The nanobody covers a patch of a glutaredoxin domain-containing protein from Enterococcaceae where a helix and the loop after it lie beside a β-strand. CDR3 pairs with that strand backbone to backbone, while CDR2 rests against the helix and loop.

Target sequence: MKTQQLTIYTRPTCLDCQDLKLFLNENNVAYLLKEVATGSQEEEELIALTGNRIVPTLHFQPKGLFKKAQLFTGFAANRQAIIKLLTLA

Starting nanobody: DVQLVESGGGLVQAGGSLGLSCAASGTVSSDNIRGWYRQAPGKQREMVATSRAGRPDRYADSAKGRFTISRDNAKNTVYLQMNSLKPEDTAVYYCNYVDPLSPNVIILYWGQGTQVTVSS

The two are predicted to dock like this:
Amino acid sequence: MKTQQLTIYTRPTCLDCQDLKLFLNENNVAYLLKEVATGSQEEEELIALTGNRIVPTLHFQPKGLFKKAQLFTGFAANRQAIIKLLTLA
Amino acid sequence: DVQLVESGGGLVQAGGSLGLSCAASGTVSSDNIRGWYRQAPGKQREMVATSRAGRPDRYADSAKGRFTISRDNAKNTVYLQMNSLKPEDTAVYYCNYVDPLSPNVIILYWGQGTQVTVSS
């Protein structure tokens, strides 16, 4: 996480999103929050970056040169990979 | 890995036109999304247009009716034709390719950007 920015795309009614926010907050992980509403600019961004509307989506963007970034669709499905990427293991 | 190179930027008068291109080296999934984003000084990067094979192209409201995204799969290239340019279109323009590696892991590749400056 030291060399990356984290943005999360969520909906208020999404349980996996709530689990993600709790996890990040409990581990003092900084993130930008984008709440996704149908037809919103945030939804358009999510579709542009992933090709879908699935939340939560985690966007890890390296600082400096922006040549390669990684996105995860879903928190529970990617829990171990996310923990490793955040260096919380 | 994939590397993206943008070209076609420059200085243009308001009301003018400019065509951007972005060529990718390397291999991406056939179901990739290609896009153009821009970032003006002091602002966050914003989506301008995206293209996915078999789907309608998508545009930001600020680009609709003036910009056209297109792609050439044989050349692994994406284009942005910008017409009726305004000073507020001044920004660094970045292309990206979205590569869905698996159902839940996506890799984004970004270019280094090309400057577009629209004089009033």
């Amino acid at each position: 996480m030291k060399t990356q920015q984290l943005t999360i795309y969520t909906r208020p009614t999404c349980l996996d999103c709530q689990d993600l926010k709790l996890f990040l907050n409990e581990n003092n992980v900084a993130y930008l929050l984008k709440e996704v509403a149908t037809g919103s600019q945030e939804e358009e961004e999510l579709i542009a970056l992933t090709g879908n509307r699935i939340v939560p989506t985690l966007h890890f963007q390296p600082k400096g040169l922006f040549k390669k970034a990684q996105l995860f669709t879903g928190f529970a499905a990617n829990r171990q990979a996310i923990i490793k990427l955040l260096t919380l293991a | 890995d994939v590397q993206l190179v943008e070209s076609g930027g420059g200085l243009v008068q308001a009301g003018g036109s400019l065509g951007l291109s972005c060529a990718a080296s390397g291999t991406v999934s056939s179901d990739n999304i290609r896009g153009w984003y821009r970032q003006a000084p002091g602002k966050q990067r914003e989506m301008v247009a995206t293209s996915r094979a078999g789907r309608p192209d998508r545009y930001a409201d600020s680009a609709k009716g003036r910009f056209t995204i297109s792609r050439d799969n044989a050349k692994n290239t994406v284009y942005l034709q910008m017409n009726s340019l305004k000073p507020e279109d001044t920004a660094v323009y970045y292309c990206n390719y979205v590569d869905p590696l698996s159902p839940n892991v996506i890799i984004l590749y970004w270019g280094q950007g090309t400057q577009v400056t629209v004089s009033s």

Numbering runs sequentially along each chain, without an antibody scheme. All structures and outcomes here are computed predictions about the interface, not measurements. Each variant is made from, and compared with, the working design, meaning the best so far.

## Position 104

If the binder is given p.Asn104Gln, it is predicted to bind the target far worse. Its Asn104 makes a backbone hydrogen bond with target Thr73, and with glutamine no reliable complex emerges. Glutamine offers the same backbone groups, so that bond alone does not explain the loss.

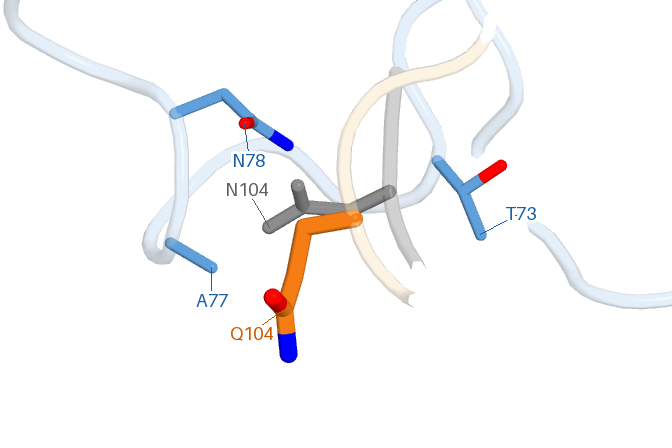
p.Asn104Gln, with the old side chain gray, the new one orange, and target Thr73, Ala77 and Asn78 blue. These views use one predicted model apiece and draw its polar contacts as dashes; the description keeps to bonds found in a majority of the models.

## Position 50

With p.Thr50Lys, the binder is expected to bind far less tightly. The binder's Thr50 sits against target Ala48, whereas the lysine variant cannot be placed with confidence. A long, charged side chain may not fit so close to the helix.

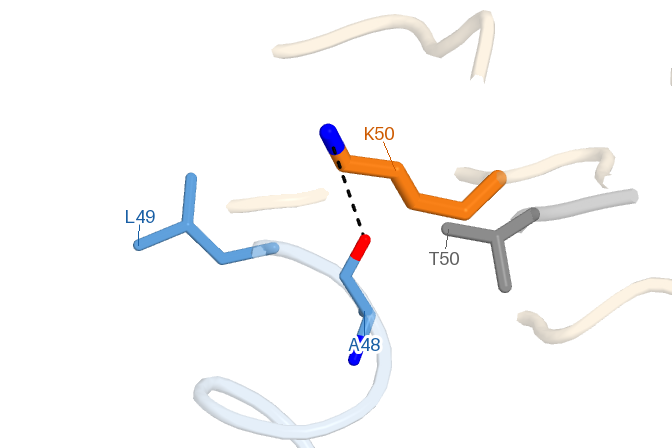
p.Thr50Lys beside target Ala48 and Leu49.

## Positions 52, 105 and 106

The predicted grip of the p.Arg52Asp + p.Val105Tyr + p.Ile106Trp variant loosens sharply. In the working design, Arg52 hydrogen-bonds to the backbone of target Gly51, Val105 meets target Gln70 and Phe72, and Ile106 meets target Thr50 and Leu71. No convincing pose remains, perhaps through charge reversal or aromatic crowding.

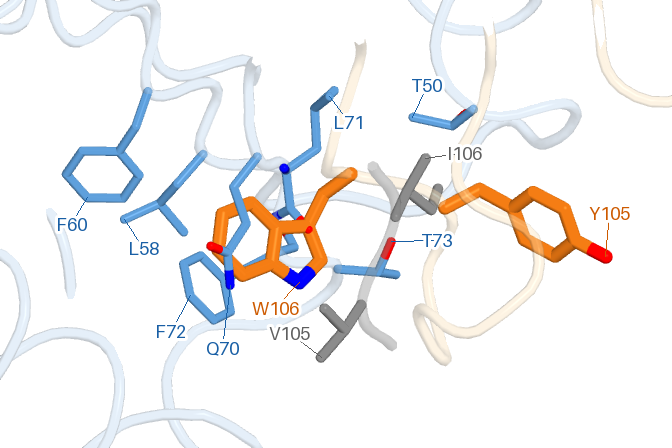
p.Val105Tyr + p.Ile106Trp laid onto the earlier pose, near target Thr50, Gln70, Leu71 and Phe72.

## Positions 106, 108 and 109

The thing to know about p.Ile106Val + p.Leu108Phe + p.Tyr109Leu is that it greatly weakens the modelled interaction. Binder Ile106 and Leu108 pair with the strand, the leucine nestling among target Leu49, His59, Ala69 and Leu71, while Tyr109 lies against target Lys68. The variant's placement is uncertain, and no one mutation can be blamed.

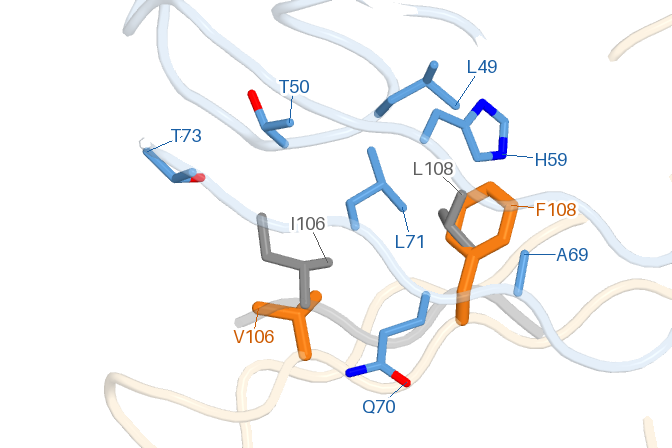
p.Ile106Val + p.Leu108Phe laid onto the earlier pose, near target Leu49, His59 and Leu71.

## Positions 33, 107 and 109

Given p.Ile33Val + p.Ile107Phe + p.Tyr109Val, the binder is predicted to bind much worse. Its Ile33 only grazes the end of the helix, but Ile107 and Tyr109 both lean on target Lys68. Disturbing that packing may be why no dependable complex is found.

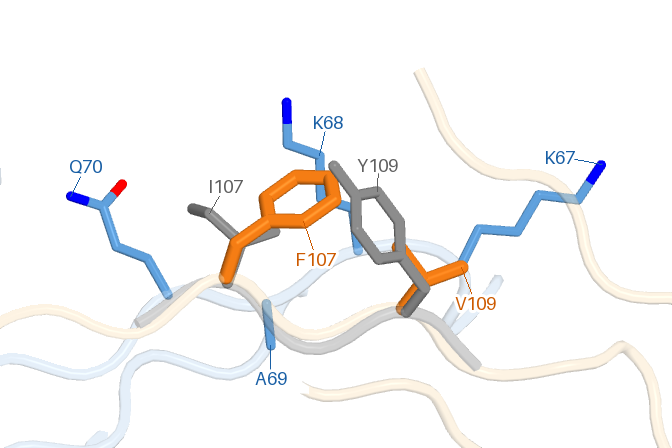
p.Ile107Phe + p.Tyr109Val laid onto the earlier pose, near target Lys68 and Gln70.

## Positions 52, 58 and 107

With p.Arg52Asn + p.Arg58Lys + p.Ile107Phe, binding is expected to be far weaker. Binder Arg52 bonds to the target loop, Arg58 forms a salt bridge with target Glu44, and Ile107 touches target Lys68 and Gln70. Although lysine preserves the charge at 58, the variant has no trustworthy pose from which to trace a cause.

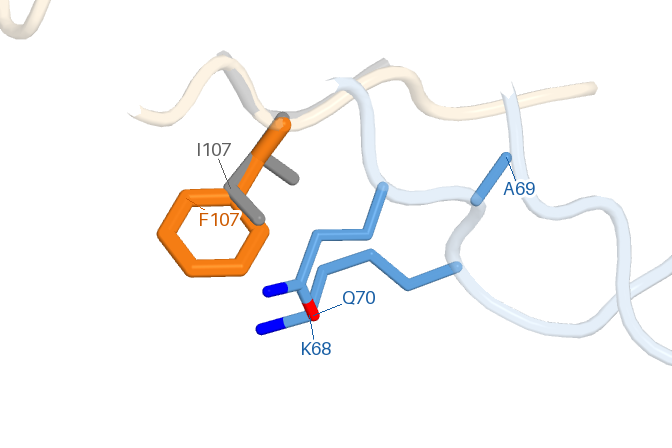
p.Ile107Phe beside target Lys68, Ala69 and Gln70.

## Position 106

The computed grip of the p.Ile106Val variant loosens. Valine keeps the backbone hydrogen bond with target Leu71 but loses isoleucine's packing against target Thr50 and Leu71. Being one carbon smaller, it apparently cannot fill the space between helix and strand.

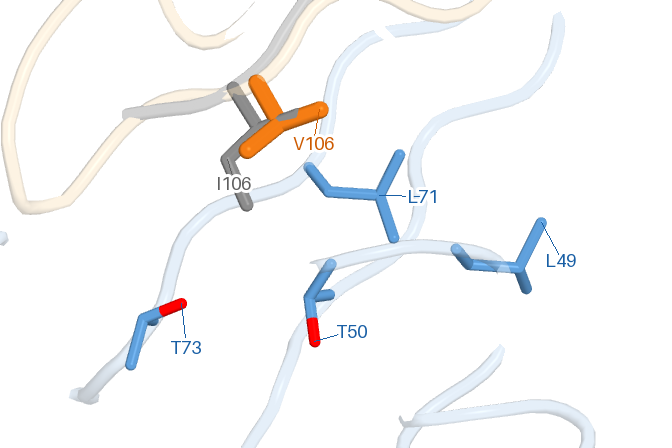
p.Ile106Val beside target Thr50 and Leu71.

## Position 109

The point about p.Tyr109Asn is that it severely weakens the predicted interaction. Binder Tyr109 rests on target Lys68, and with asparagine the binding geometry becomes uncertain. An aromatic ring can cover lysine's hydrocarbon stem, which a small amide probably cannot do here.

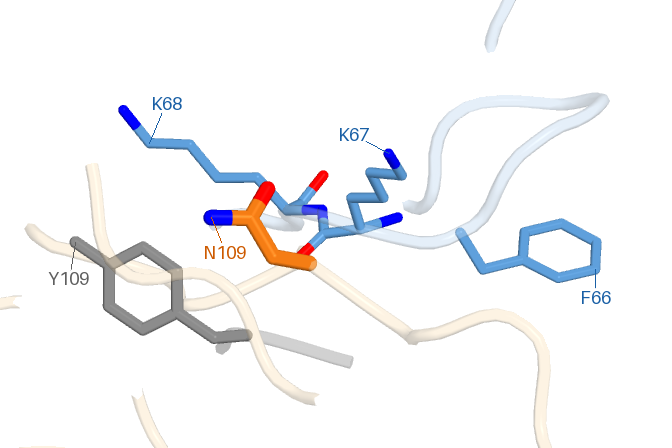
p.Tyr109Asn laid onto the earlier pose, near target Phe66, Lys67 and Lys68.

## Positions 52, 98 and 104

If the binder is given p.Arg52Phe + p.Val98Ile + p.Asn104Thr, it is predicted to bind better. Phe52 gives up arginine's hydrogen bond to the backbone of target Gly51 and settles against target Ile47, while binder Arg55 takes over the bond. Ile98 touches target Leu49 as valine did, though binder Leu108 loses its contact there. Thr104 keeps the backbone pairing with target Thr73 and adds a hydrogen bond to target Asn78.

The new packing and the new bond may both contribute. All three mutations enter the working design.

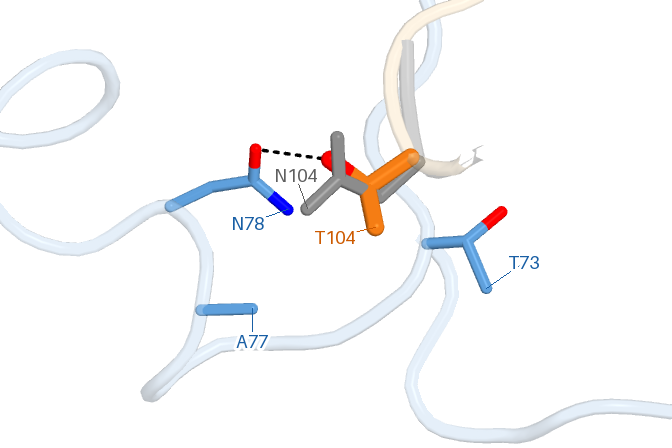
p.Asn104Thr beside target Thr73, Ala77 and Asn78.

## Position 104 again

With p.Thr104Gln, the binder is expected to bind far less tightly. Threonine bonds to target Thr73 and Asn78, whereas glutamine again leaves no credible complex. The same result in two backgrounds suggests that glutamine is too long for this site.

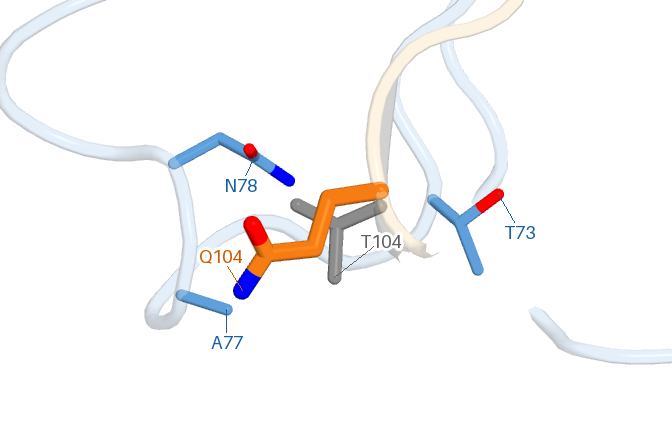
p.Thr104Gln beside target Thr73, Ala77 and Asn78.

## Position 106 again

The predicted grip of the p.Ile106Leu variant tightens. Leucine retains the packing against target Thr50 and Leu71 and the backbone bond. Nearby, binder Ile33 now presses on target Thr50, and binder Phe52 on target Gly51. Moving the side-chain branch outward may let these loops seat more closely. Leu106 is carried forward.

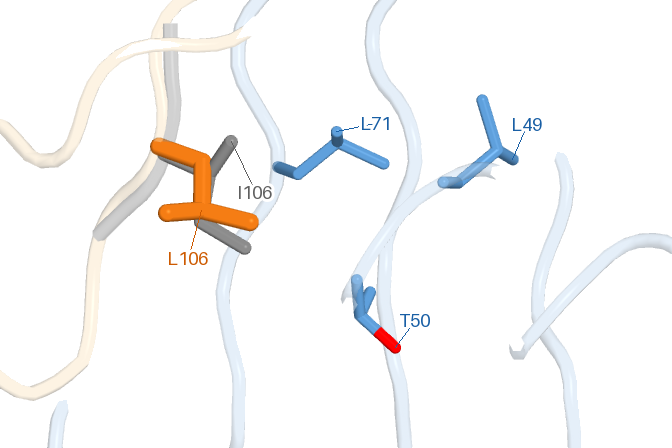
p.Ile106Leu beside target Leu49, Thr50 and Leu71.

## Positions 33, 52 and 55

The thing to know about p.Ile33Ser + p.Phe52Gly + p.Arg55Lys is that it greatly weakens the computed interaction. Ser33 and Gly52 lose the packing against target Ile47, Thr50 and Gly51, and Lys55 merely brushes target Gly51, where arginine made a hydrogen bond. Binder Thr104 gains packing against target Thr73, apparently too little to offset uncovering the end of the helix.

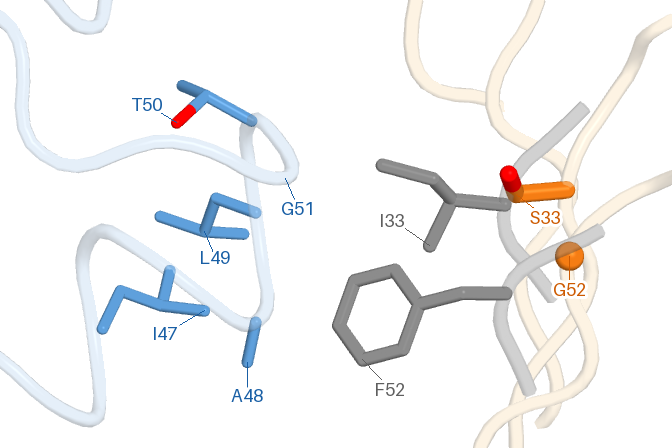
p.Ile33Ser + p.Phe52Gly beside target Ile47, Thr50 and Gly51.

## Positions 55, 107 and 109

Given p.Arg55Phe + p.Ile107Val + p.Tyr109His, the binder is predicted to bind far worse. Phenylalanine cannot reproduce arginine's hydrogen bond to target Gly51, and both residues on target Lys68 shrink. Either could matter, but the pose is too uncertain to tell.

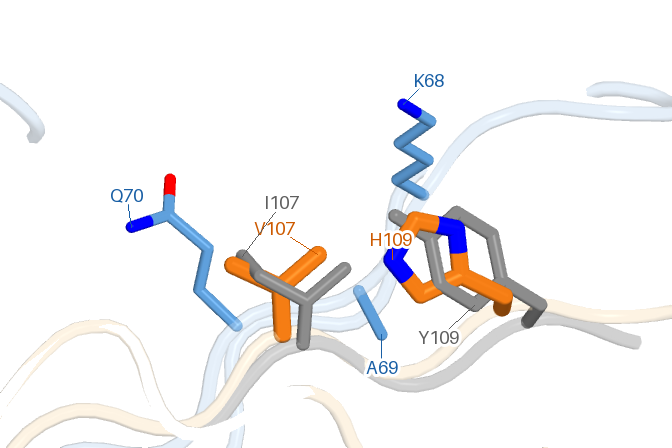
p.Ile107Val + p.Tyr109His beside target Lys68 and Gln70.

## Positions 55, 58 and 100

With p.Arg55Gln + p.Arg58Leu + p.Pro100Arg, the binder is expected to bind more tightly. Gln55 keeps the hydrogen bond to the backbone of target Gly51. Leu58 trades the salt bridge to target Glu44 and contact with target Ile47 for packing against target Glu44 and Ala48, and binder Met47 also meets that glutamate. Arg100 hydrogen-bonds to the backbone of target Thr50, where proline had no lasting contact.

Removing the positive charge at 58, close to target Arg53, may also help, though the contributions cannot be separated. This variant becomes the working design.

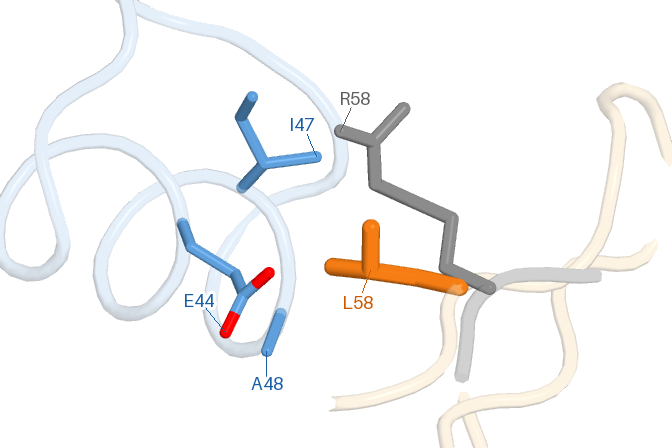
p.Arg58Leu beside target Glu44, Ile47 and Ala48.

## Positions 52, 100 and 106

The modelled grip of the p.Phe52Asn + p.Arg100Tyr + p.Leu106Glu variant loosens drastically. It removes the ring on target Ile47 and the arginine bonded to target Thr50, and no clear binding mode survives. Putting a carboxylate where leucine packed against target Leu71 is plausibly costly too.

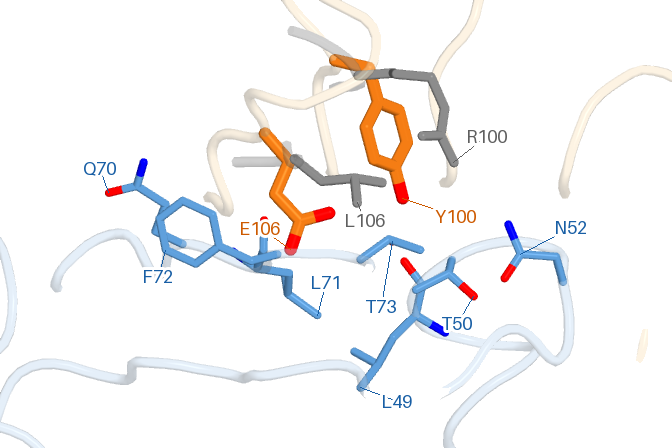
p.Arg100Tyr + p.Leu106Glu laid onto the earlier pose, near target Thr50, Asn52 and Leu71.

## Positions 58, 59 and 108

The point about p.Leu58Phe + p.Tyr59Phe + p.Leu108Asp is that it severely weakens the predicted interaction. Binder Leu58 lies on the helix, Tyr59 skims target Glu44, and Leu108 covers target Ala69 and Leu71. The variant finds no reliable placement, and aspartate on that nonpolar patch is a reasonable but unproven suspect.

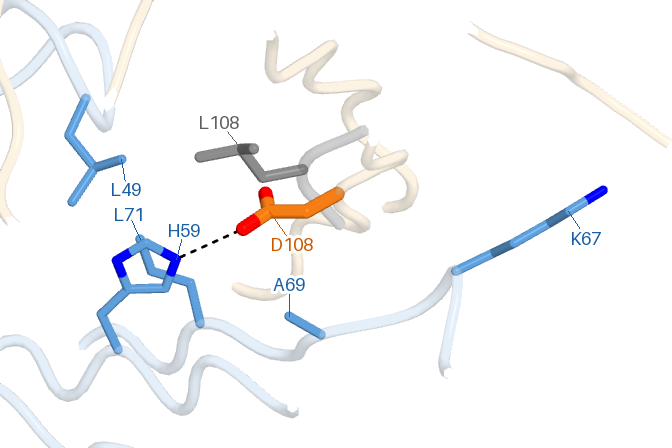
p.Leu108Asp beside target His59, Ala69 and Leu71.

## Positions 52, 58 and 104

If the binder is given p.Phe52Tyr + p.Leu58Val + p.Thr104Asn, it is expected to bind much worse. Tyr52 keeps the ring's packing and adds hydrogen bonds to the backbone of target Ile47 and Ala48. However, Val58 loses steady contact, Asn104 lacks the bond to target Asn78, and binder Met47 and Thr50 no longer pack against the helix. These losses seem to outweigh the new bonds.

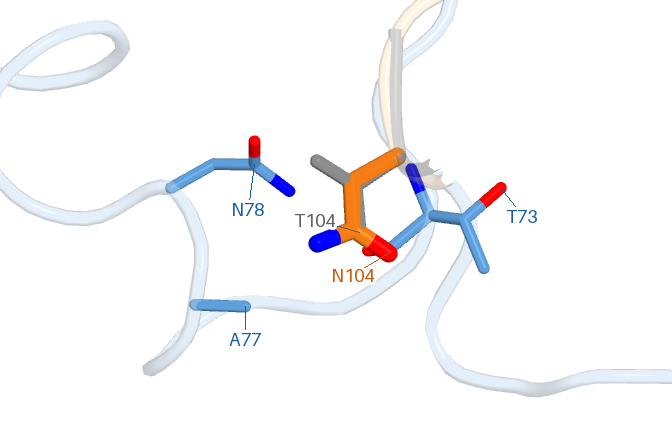
p.Thr104Asn beside target Thr73, Ala77 and Asn78.

## What the predictions favor

The best design carries p.Arg52Phe + p.Arg55Gln + p.Arg58Leu + p.Val98Ile + p.Pro100Arg + p.Asn104Thr + p.Ile106Leu. Its interface is confidently modelled, and it is predicted to bind far better than the starting nanobody.

Final sequence: DVQLVESGGGLVQAGGSLGLSCAASGTVSSDNIRGWYRQAPGKQREMVATSFAGQPDLYADSAKGRFTISRDNAKNTVYLQMNSLKPEDTAVYYCNYIDRLSPTVLILYWGQGTQVTVSS

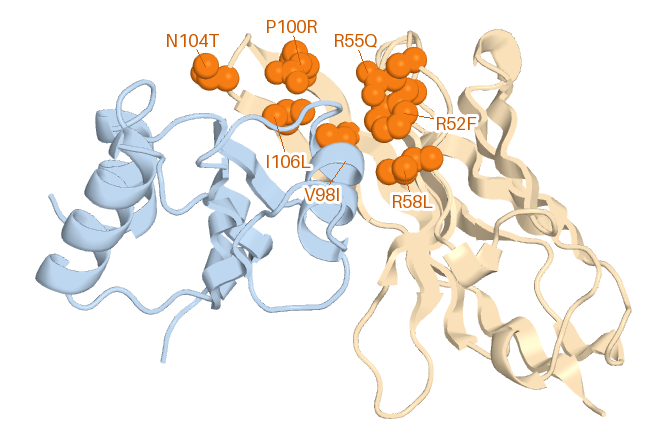
The final complex, with the target pale blue, the binder pale orange, and side chains that differ from the start as orange spheres.

Along the target strand, the predictions favor backbone pairing through binder positions 104, 106 and 108, with a compact hydrogen-bonding threonine at 104 and nonpolar leucines at 106 and 108. Binder Ile107 and the aromatic Tyr109 cover target Lys68.

Over the helix, they favor hydrophobic packing from binder Ile33, Phe52, Leu58 and Ile98, a small residue at 50, and donors at 55 and 100 that reach the target backbone. Most of these preferences rest on combined mutations, so they are less certain individually.

The clearest things to avoid in the binder are lysine at 50, glutamine at 104, valine at 106 and asparagine at 109. The combinations also argue against acidic residues at 106 or 108, phenylalanine at 107, and trimming the side chains that cover the helix.